The target was a bacterial Xcc1710-like domain-containing protein.

Target sequence: MKFSVVDQSNGYTIQGYTDNSVTVNGTVFSKSLVVMAERVIPDWRPDSFQALQETDFAAFVDLRPDLVVLGTGQQQRFPDPQLYRALIEAGIGIEVMTTPAACRTYNILTSEGRRVISALLFS

Starting nanobody (VHH) binder, numbered sequentially along the chain: QVKLQESGGGLVQPGESLTLSCAVSVRLFSDYVMGWYRQAPGKQREMVASITGGGTAVYLDSVKGRFTVSRDNTKNTVKLQMNSLKPEDTAIYYCNAYNVFSSSGNNYWGQGTQVTVSS

Structure prediction before any mutation:
């Protein structure tokens, strides 16, 4: 019988989600959060779509991602483009989708080696 | 024990300039997004300018081109250069700090400094 050496994932992955939560590397999060390969921000400032501010997106520029994926909860909701113009000016793409779709997109793109920030809202 | 202390407010004539300064007592200052907010009588507090630890700045559209936010991460200070001031810029100006990378989500406010632009 041969045991494989389990290669530790070098990044956080999203293993599951409900209407109100996501599971990241065995931990359940039910407040707005940011997931990247290298860290989790478990209490991201905006607690709802309506609370989003331009500075929330501008802070992602410092992290130099290839892409930001915004999960807007159970329904796709499009923020005012002015809110993310710092990303646009820095040449950083943003994709807006439901939070379940954002979780799946994050896992796929991260597994392909892309530097993705997933910013997840539940309300 | 985070302390934010604003200075530089005052009474000026239209077209004049002021520089607001905020001294911030935090560890790891560069982890904080720093902001200037203002509140005029009878109005909601609004973001005027903010600057990330890495220097990315955003501005309220009505002040863009007139106001410049800057920070000095070695001195833990944030400044707002306000040029071409107008009566509608009259407000209490607040310094704000929040740490994007903290799990606590702490959000800190100064006491505010009055800026009055006479009509």
């Amino acid at each position: 019988m041969k045991f494989s050496v389990v290669d530790q994932s070098n990044g956080y992955t999203i293993q599951g989600y409900t209407d109100n939560s996501v599971t990241v590397n065995g931990t359940v999060f039910s407040k707005s959060l940011v997931v990247m390969a290298e860290r989790v921000i478990p209490d991201w400032r905006p607690d709802s779509f309506q609370a989003l501010q331009e500075t929330d997106f501008a802070a992602f520029v410092d992290l130099r991602p290839d892409l930001v994926v915004l999960g807007t909860g159970q329904q796709q909701r499009f923020p005012d483009p002015q809110l993310y113009r710092a990303l646009i000016e820095a040449g950083i793409g943003i994709e807006v989708m439901t939070t379940p779709a954002a979780c799946r997109t994050y896992n796929i793109l991260t597994s392909e080696g892309r530097r993705v920030i997933s910013a997840l809202l539940f309300s | 024990q985070v302390k934010l202390q604003e200075s530089g407010g005052g009474l000026v004539q239209p077209g004049e300039s002021l520089t607001l300064s905020c001294a911030v007592s935090v560890r790891l200052f560069s982890d904080y997004v720093m902001g200037w907010y203002r509140q005029a009588p009878g109005k909601q507090r609004e973001m005027v300018a903010s600057i990330t630890g890495g220097g990315t700045a955003v501005y309220l559209d009505s002040v863009k081109g007139r106001f410049t936010v800057s920070r000095d991460n070695t001195k833990n200070t944030v400044k707002l250069q306000m040029n071409s001031l107008k009566p509608e810029d009259t407000a209490i100006y607040y310094c704000n700090a929040y740490n994007v990378f903290s799990s606590s989500g702490n959000n800190y406010w100064g006491q505010g400094t009055q800026v009055t632009v006479s009509s």

All structures and outcomes described here were predicted computationally, and none was measured.

Changing binder threonine 56 to proline was predicted to impair binding severely. In the starting design, this CDR2 threonine had only brushed target Ala58, Val61, Asp62 and Ala86, yet with proline the binder could not be placed reliably. Such light contacts hardly explained the loss, so proline may instead have distorted the loop backbone.

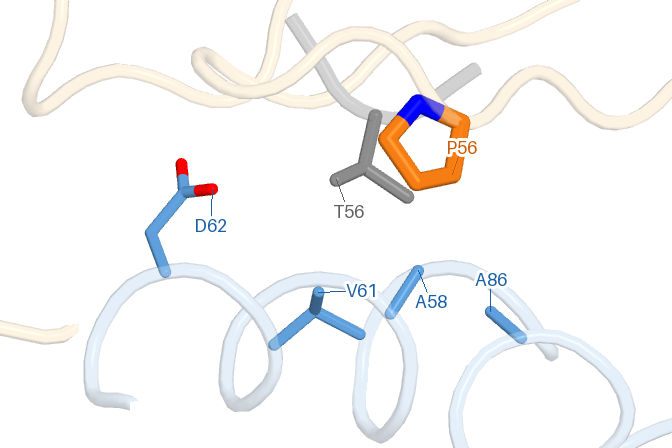
Binder threonine 56 to proline, with the old side chain in gray, the new one in orange, and target Ala58, Val61, Asp62 and Ala86 in blue. Throughout, dashed lines are the polar contacts of just the one model drawn; only those that persist from model to model count as bonds in the text.

A design combining threonine 52 to histidine, valine 100 to isoleucine and phenylalanine 101 to aspartate greatly impaired predicted binding. Binder Thr52 had rested on target Ala58 and hydrogen-bonded to Asp62. In CDR3, Val100 had met target Ala59, and Phe101 had lain against target Arg39 and Leu63. No dependable complex emerged. Crowding at position 52 or replacing an aromatic ring with a charge could have been responsible, but the effects were not separated.

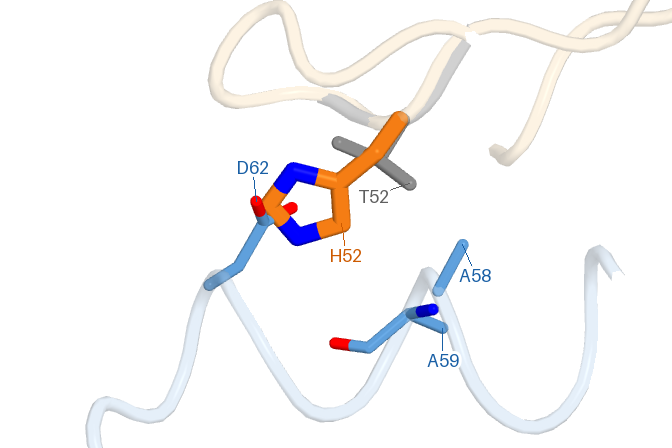
Binder threonine 52 to histidine, overlaid on the earlier pose, with target Ala58, Ala59 and Asp62.

Together, serine 50 to arginine, valine 100 to alanine and serine 102 to lysine were predicted to impair binding sharply. Binder Ser50 had grazed target Thr55, whereas Ser102 had no consistent partner. The new binding position was uncertain. Arginine may have been too long for its site, and alanine may have given up nonpolar contact with target Ala59.

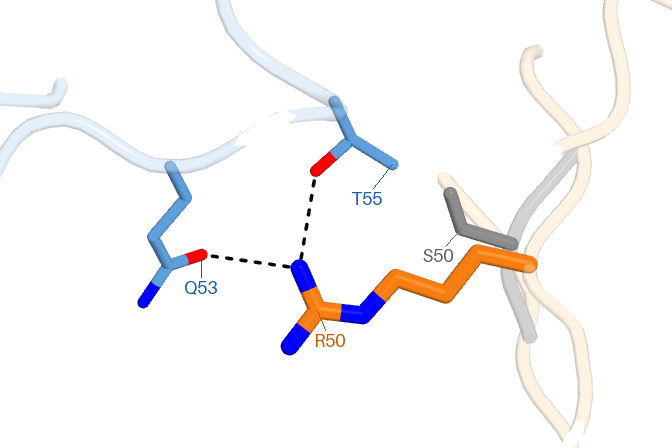
Binder serine 50 to arginine, with target Gln53 and Thr55.

Pairing glycine 55 to lysine with tyrosine 98 to phenylalanine impaired predicted binding. Binder Gly55 had lightly touched target Asp62, while Tyr98 had leaned on target Arg45 and hydrogen-bonded to Asp56. Phenylalanine lacked a hydrogen-bonding group and lysine added bulk to CDR2, but either change could have accounted for the poorly defined complex.

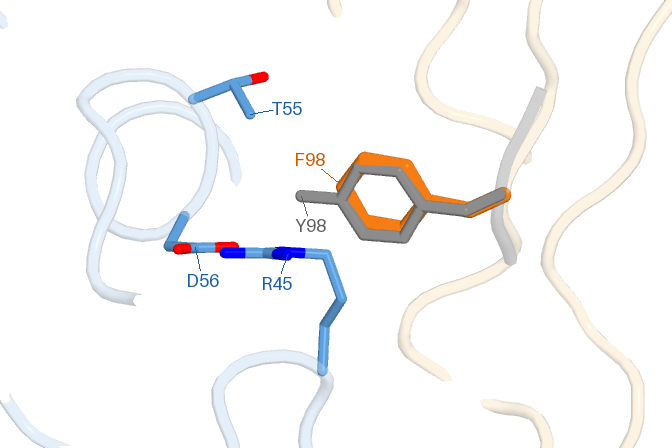
Binder tyrosine 98 to phenylalanine, with target Arg45, Thr55 and Asp56.

The change of glycine 105 to asparagine left predicted binding essentially unaltered. Neither residue made lasting contact with the target from this part of CDR3, so the added amide apparently had nothing to engage. The starting sequence remained the best design so far.

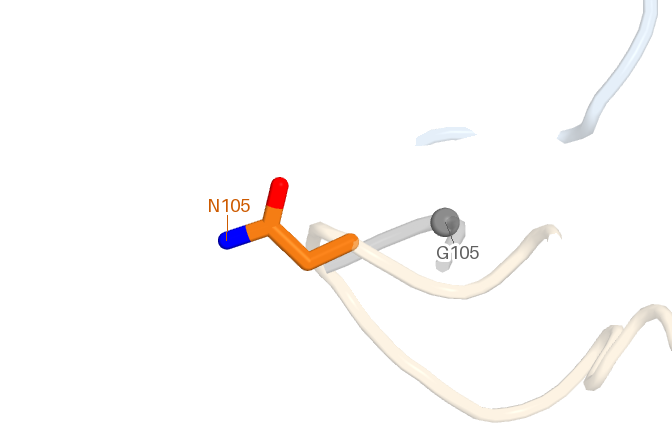
Binder glycine 105 to asparagine, with the old binder overlaid on the new pose and no target residue near enough to draw.

With aspartate 31 to lysine, valine 33 to isoleucine and asparagine 107 to aspartate, predicted binding was heavily impaired. Of these binder residues, only Val33 in CDR1 had reached the target, skimming its Thr55 and Ala59. The binder no longer had a well-defined placement, which those sparse contacts did not explain.

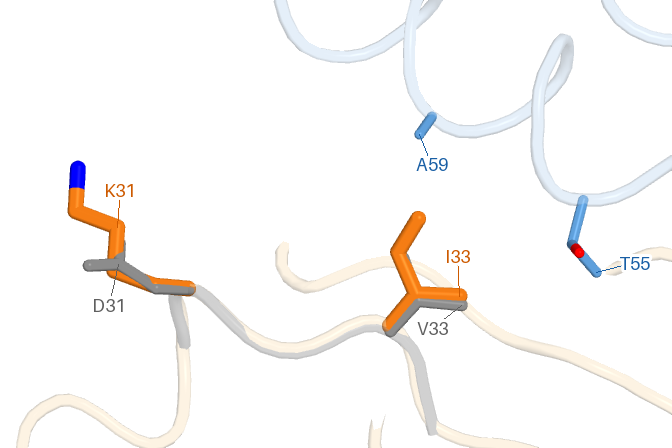
Binder valine 33 to isoleucine and aspartate 31 to lysine, overlaid on the earlier pose, with target Thr55 and Ala59.

On its own, valine 58 to arginine was predicted to impair binding greatly. This CDR2 valine had sat against target Glu54. Although arginine could in principle have paired with that acid, no reliable arrangement resulted, suggesting that the site suited a compact nonpolar group better than a long charged one.

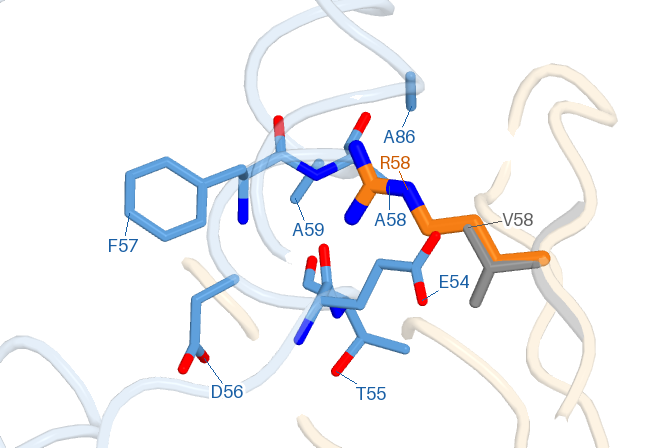
Binder valine 58 to arginine, overlaid on the earlier pose, with target Glu54 through Ala59 and Ala86.

Changing aspartate 31 to glutamate and glycine 54 to arginine was predicted to improve binding. Binder position 31 still had no regular partner. Arg54 kept glycine's backbone hydrogen bond to target Asp62 and also packed against that residue, despite the nearby positive charge of target Arg64. Binder Met47 gained contact with target Glu54, Thr52 shifted its packing from target Ala58 to Asp62, and Val58 moved from target Glu54 to Arg85. Fuller coverage of Asp62 was a plausible cause, although neither change was tested alone. Both were carried forward.

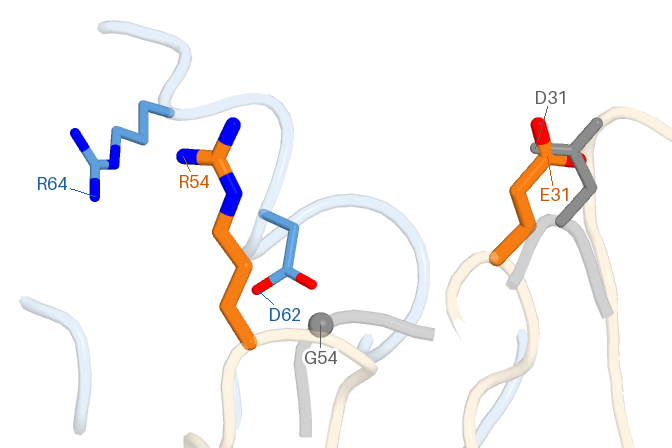
Binder glycine 54 to arginine and aspartate 31 to glutamate, with target Asp62 and Arg64.

Adding valine 33 to leucine and valine 58 to tyrosine severely impaired predicted binding. In the best design so far, binder Val33 lay against target Ala58 and Ala59, and Val58 against target Arg85 and Ala86. The altered binder could not be positioned with confidence, perhaps because one or both larger side chains fitted poorly against these helical surfaces.

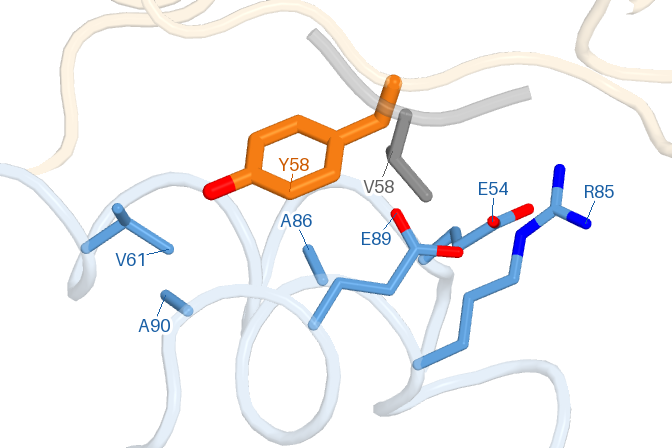
Binder valine 58 to tyrosine, with target Glu54, Val61, Arg85, Ala86, Glu89 and Ala90.

The next design combined glutamate 31 to aspartate, arginine 54 to glycine and serine 104 to threonine, which were predicted to impair binding substantially. Binder Gly54 retained the backbone bond to target Asp62 but not arginine's packing, and Thr104 just reached target Asp43. The binder shifted, regaining some starting contacts while its Met47 left target Glu54 and its Thr56 lost packing on target Val61. This supported keeping Glu31 and Arg54, although threonine may also have contributed to the loss.

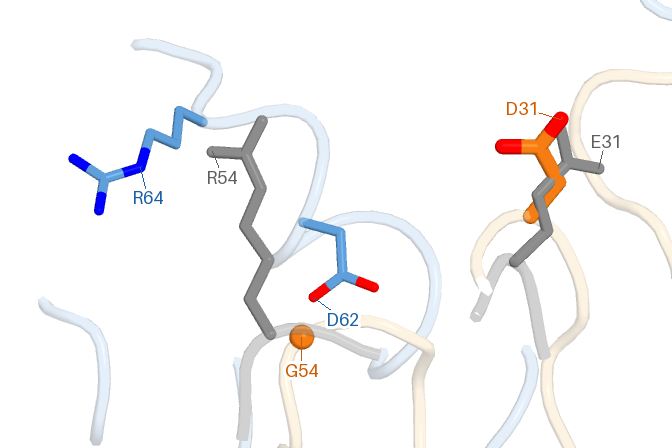
Binder arginine 54 to glycine and glutamate 31 to aspartate, with target Asp62 and Arg64.

Made singly, valine 33 to isoleucine was predicted to impair binding. Binder Val33 had packed against both Ala58 and Ala59 of the target, whereas isoleucine kept only Ala59. In this setting, the extra carbon seemed to seat the side chain less well on the helix, and the change was not retained.

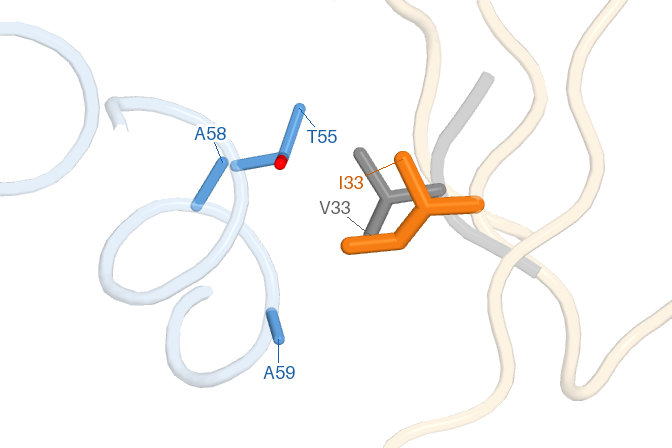
Binder valine 33 to isoleucine, with target Thr55, Ala58 and Ala59.

Changing phenylalanine 101 to tyrosine impaired predicted binding. The binder's ring still met target Arg39 and Leu63 but lost Ile41, possibly because a hydroxyl was unwelcome in this largely nonpolar patch. The binder also moved: Val58 exchanged target Arg85 for Glu54, Lys64 lost a salt bridge to target Glu89, and Tyr98 drew away from target Thr55. Phenylalanine was kept.

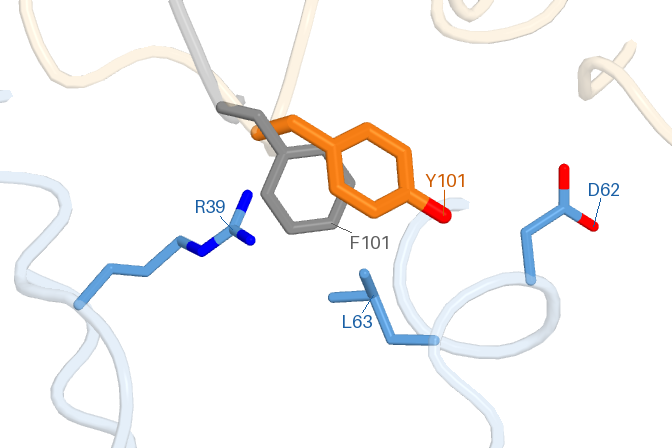
Binder phenylalanine 101 to tyrosine, with the old binder overlaid on the new pose, beside target Arg39, Asp62 and Leu63.

For threonine 56 to glycine, valine 58 to glutamate and serine 103 to aspartate, the prediction was a large impairment of binding. Binder Thr56 had rested on target Val61, Val58 on target Arg85 and Ala86, and Ser103 faintly on target Asp43. No trustworthy complex was obtained. Glycine removed a packing side chain, and the new acids may have been repelled by target Glu54, Glu89 or Asp43.

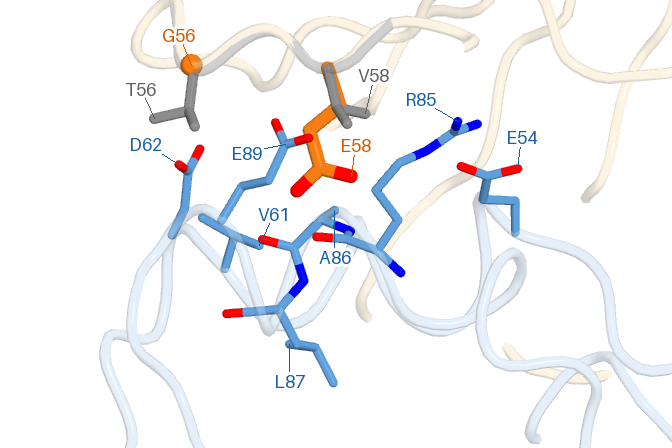
Binder valine 58 to glutamate and threonine 56 to glycine, overlaid on the earlier pose, with target residues including Glu54, Val61, Arg85 and Glu89.

In combination, valine 33 to isoleucine, valine 58 to isoleucine and tyrosine 59 to tryptophan were predicted to improve binding. Binder Ile33 contacted target Thr55 and Ala59 rather than Ala58 and Ala59. Ile58 covered target Glu54, Thr55 and Ala58 instead of Arg85 and Ala86, while Trp59 preserved tyrosine's backbone hydrogen bond to target Arg85. Binder Met47, Lys64 and Tyr98 lost their contacts with target Glu54, Glu89 and Ala59, respectively. Because Ile33 alone had been unfavorable, the gain probably depended on one or both CDR2 changes, perhaps through Ile58 taking over the Ala58 contact. All three entered the best design so far.

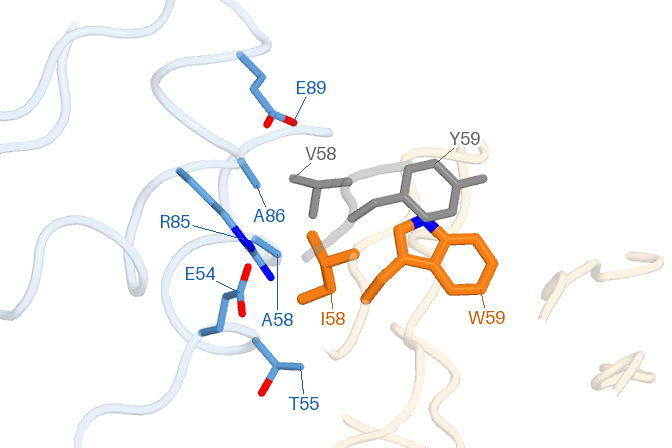
Binder valine 58 to isoleucine and tyrosine 59 to tryptophan, with target Glu54, Thr55, Ala58, Arg85, Ala86 and Glu89.

The change of tyrosine 98 to glutamine was predicted to improve binding greatly. Binder Tyr98 had lain against target Arg45 and Thr55 and hydrogen-bonded to Asp56, whereas glutamine both packed against and hydrogen-bonded to Thr55. Binder Val100 left target Ala59 to rest on Arg45, forming a hydrogen bond between their backbones, and Phe101 traded target Arg39 for Trp44. The slimmer polar side chain may have let CDR3 settle against this target loop. Glutamine was retained.

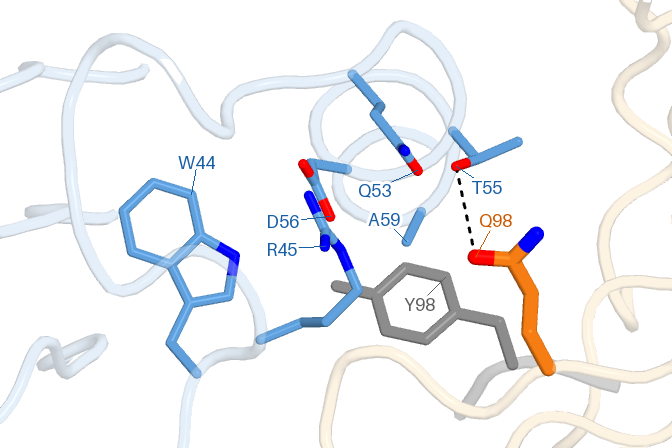
Binder tyrosine 98 to glutamine, with target Trp44, Arg45, Gln53, Thr55, Asp56 and Ala59.

The best design overall carried Glu31, Ile33, Arg54, Ile58, Trp59 and Gln98. Its interface was modelled with confidence, and its predicted binding was much improved over the start.

Final sequence: QVKLQESGGGLVQPGESLTLSCAVSVRLFSEYIMGWYRQAPGKQREMVASITGRGTAIWLDSVKGRFTVSRDNTKNTVKLQMNSLKPEDTAIYYCNAQNVFSSSGNNYWGQGTQVTVSS

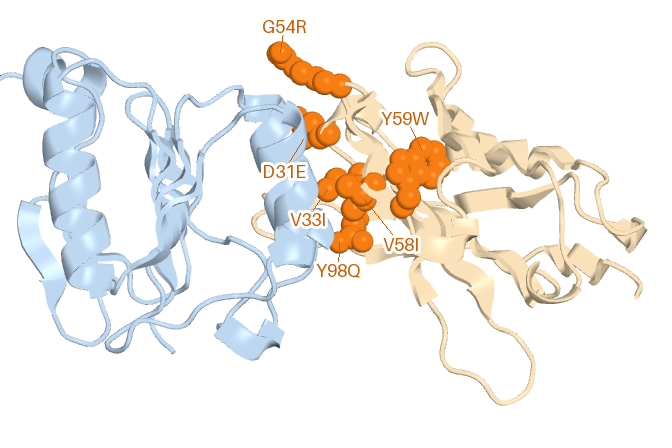
The whole final complex, with the target in pale blue, the binder in pale orange and side chains differing from the start as orange spheres.

The predictions favored a binder that covered the target helix from Glu54 to Leu63 and reached the Asp43 to Arg45 loop. Branched side chains at binder positions 33, 52, 56 and 58 lay along the helix, with isoleucine at 33 favored only alongside Ile58 and Trp59. Target Asp62 took hydrogen bonds from binder Thr52 and the backbones of Gly53 and Arg54, with arginine adding packing. Target Arg85 was held by the backbone of binder Trp59 and a salt bridge from framework Asp61. In CDR3, the preferred arrangement was a slim hydrogen-bonding side chain at 98, Val100 against target Arg45, and a nonpolar aromatic ring at 101 among target Ile41, Trp44, Ala59, Phe60 and Leu63.

The predictions argued most directly against proline at binder position 56, arginine at 58 and tyrosine at 101. Less certainly, because they came with other changes, they also disfavored bulky residues at 50, 52 and 55, tyrosine at 58, and acids at 58, 101 and 103.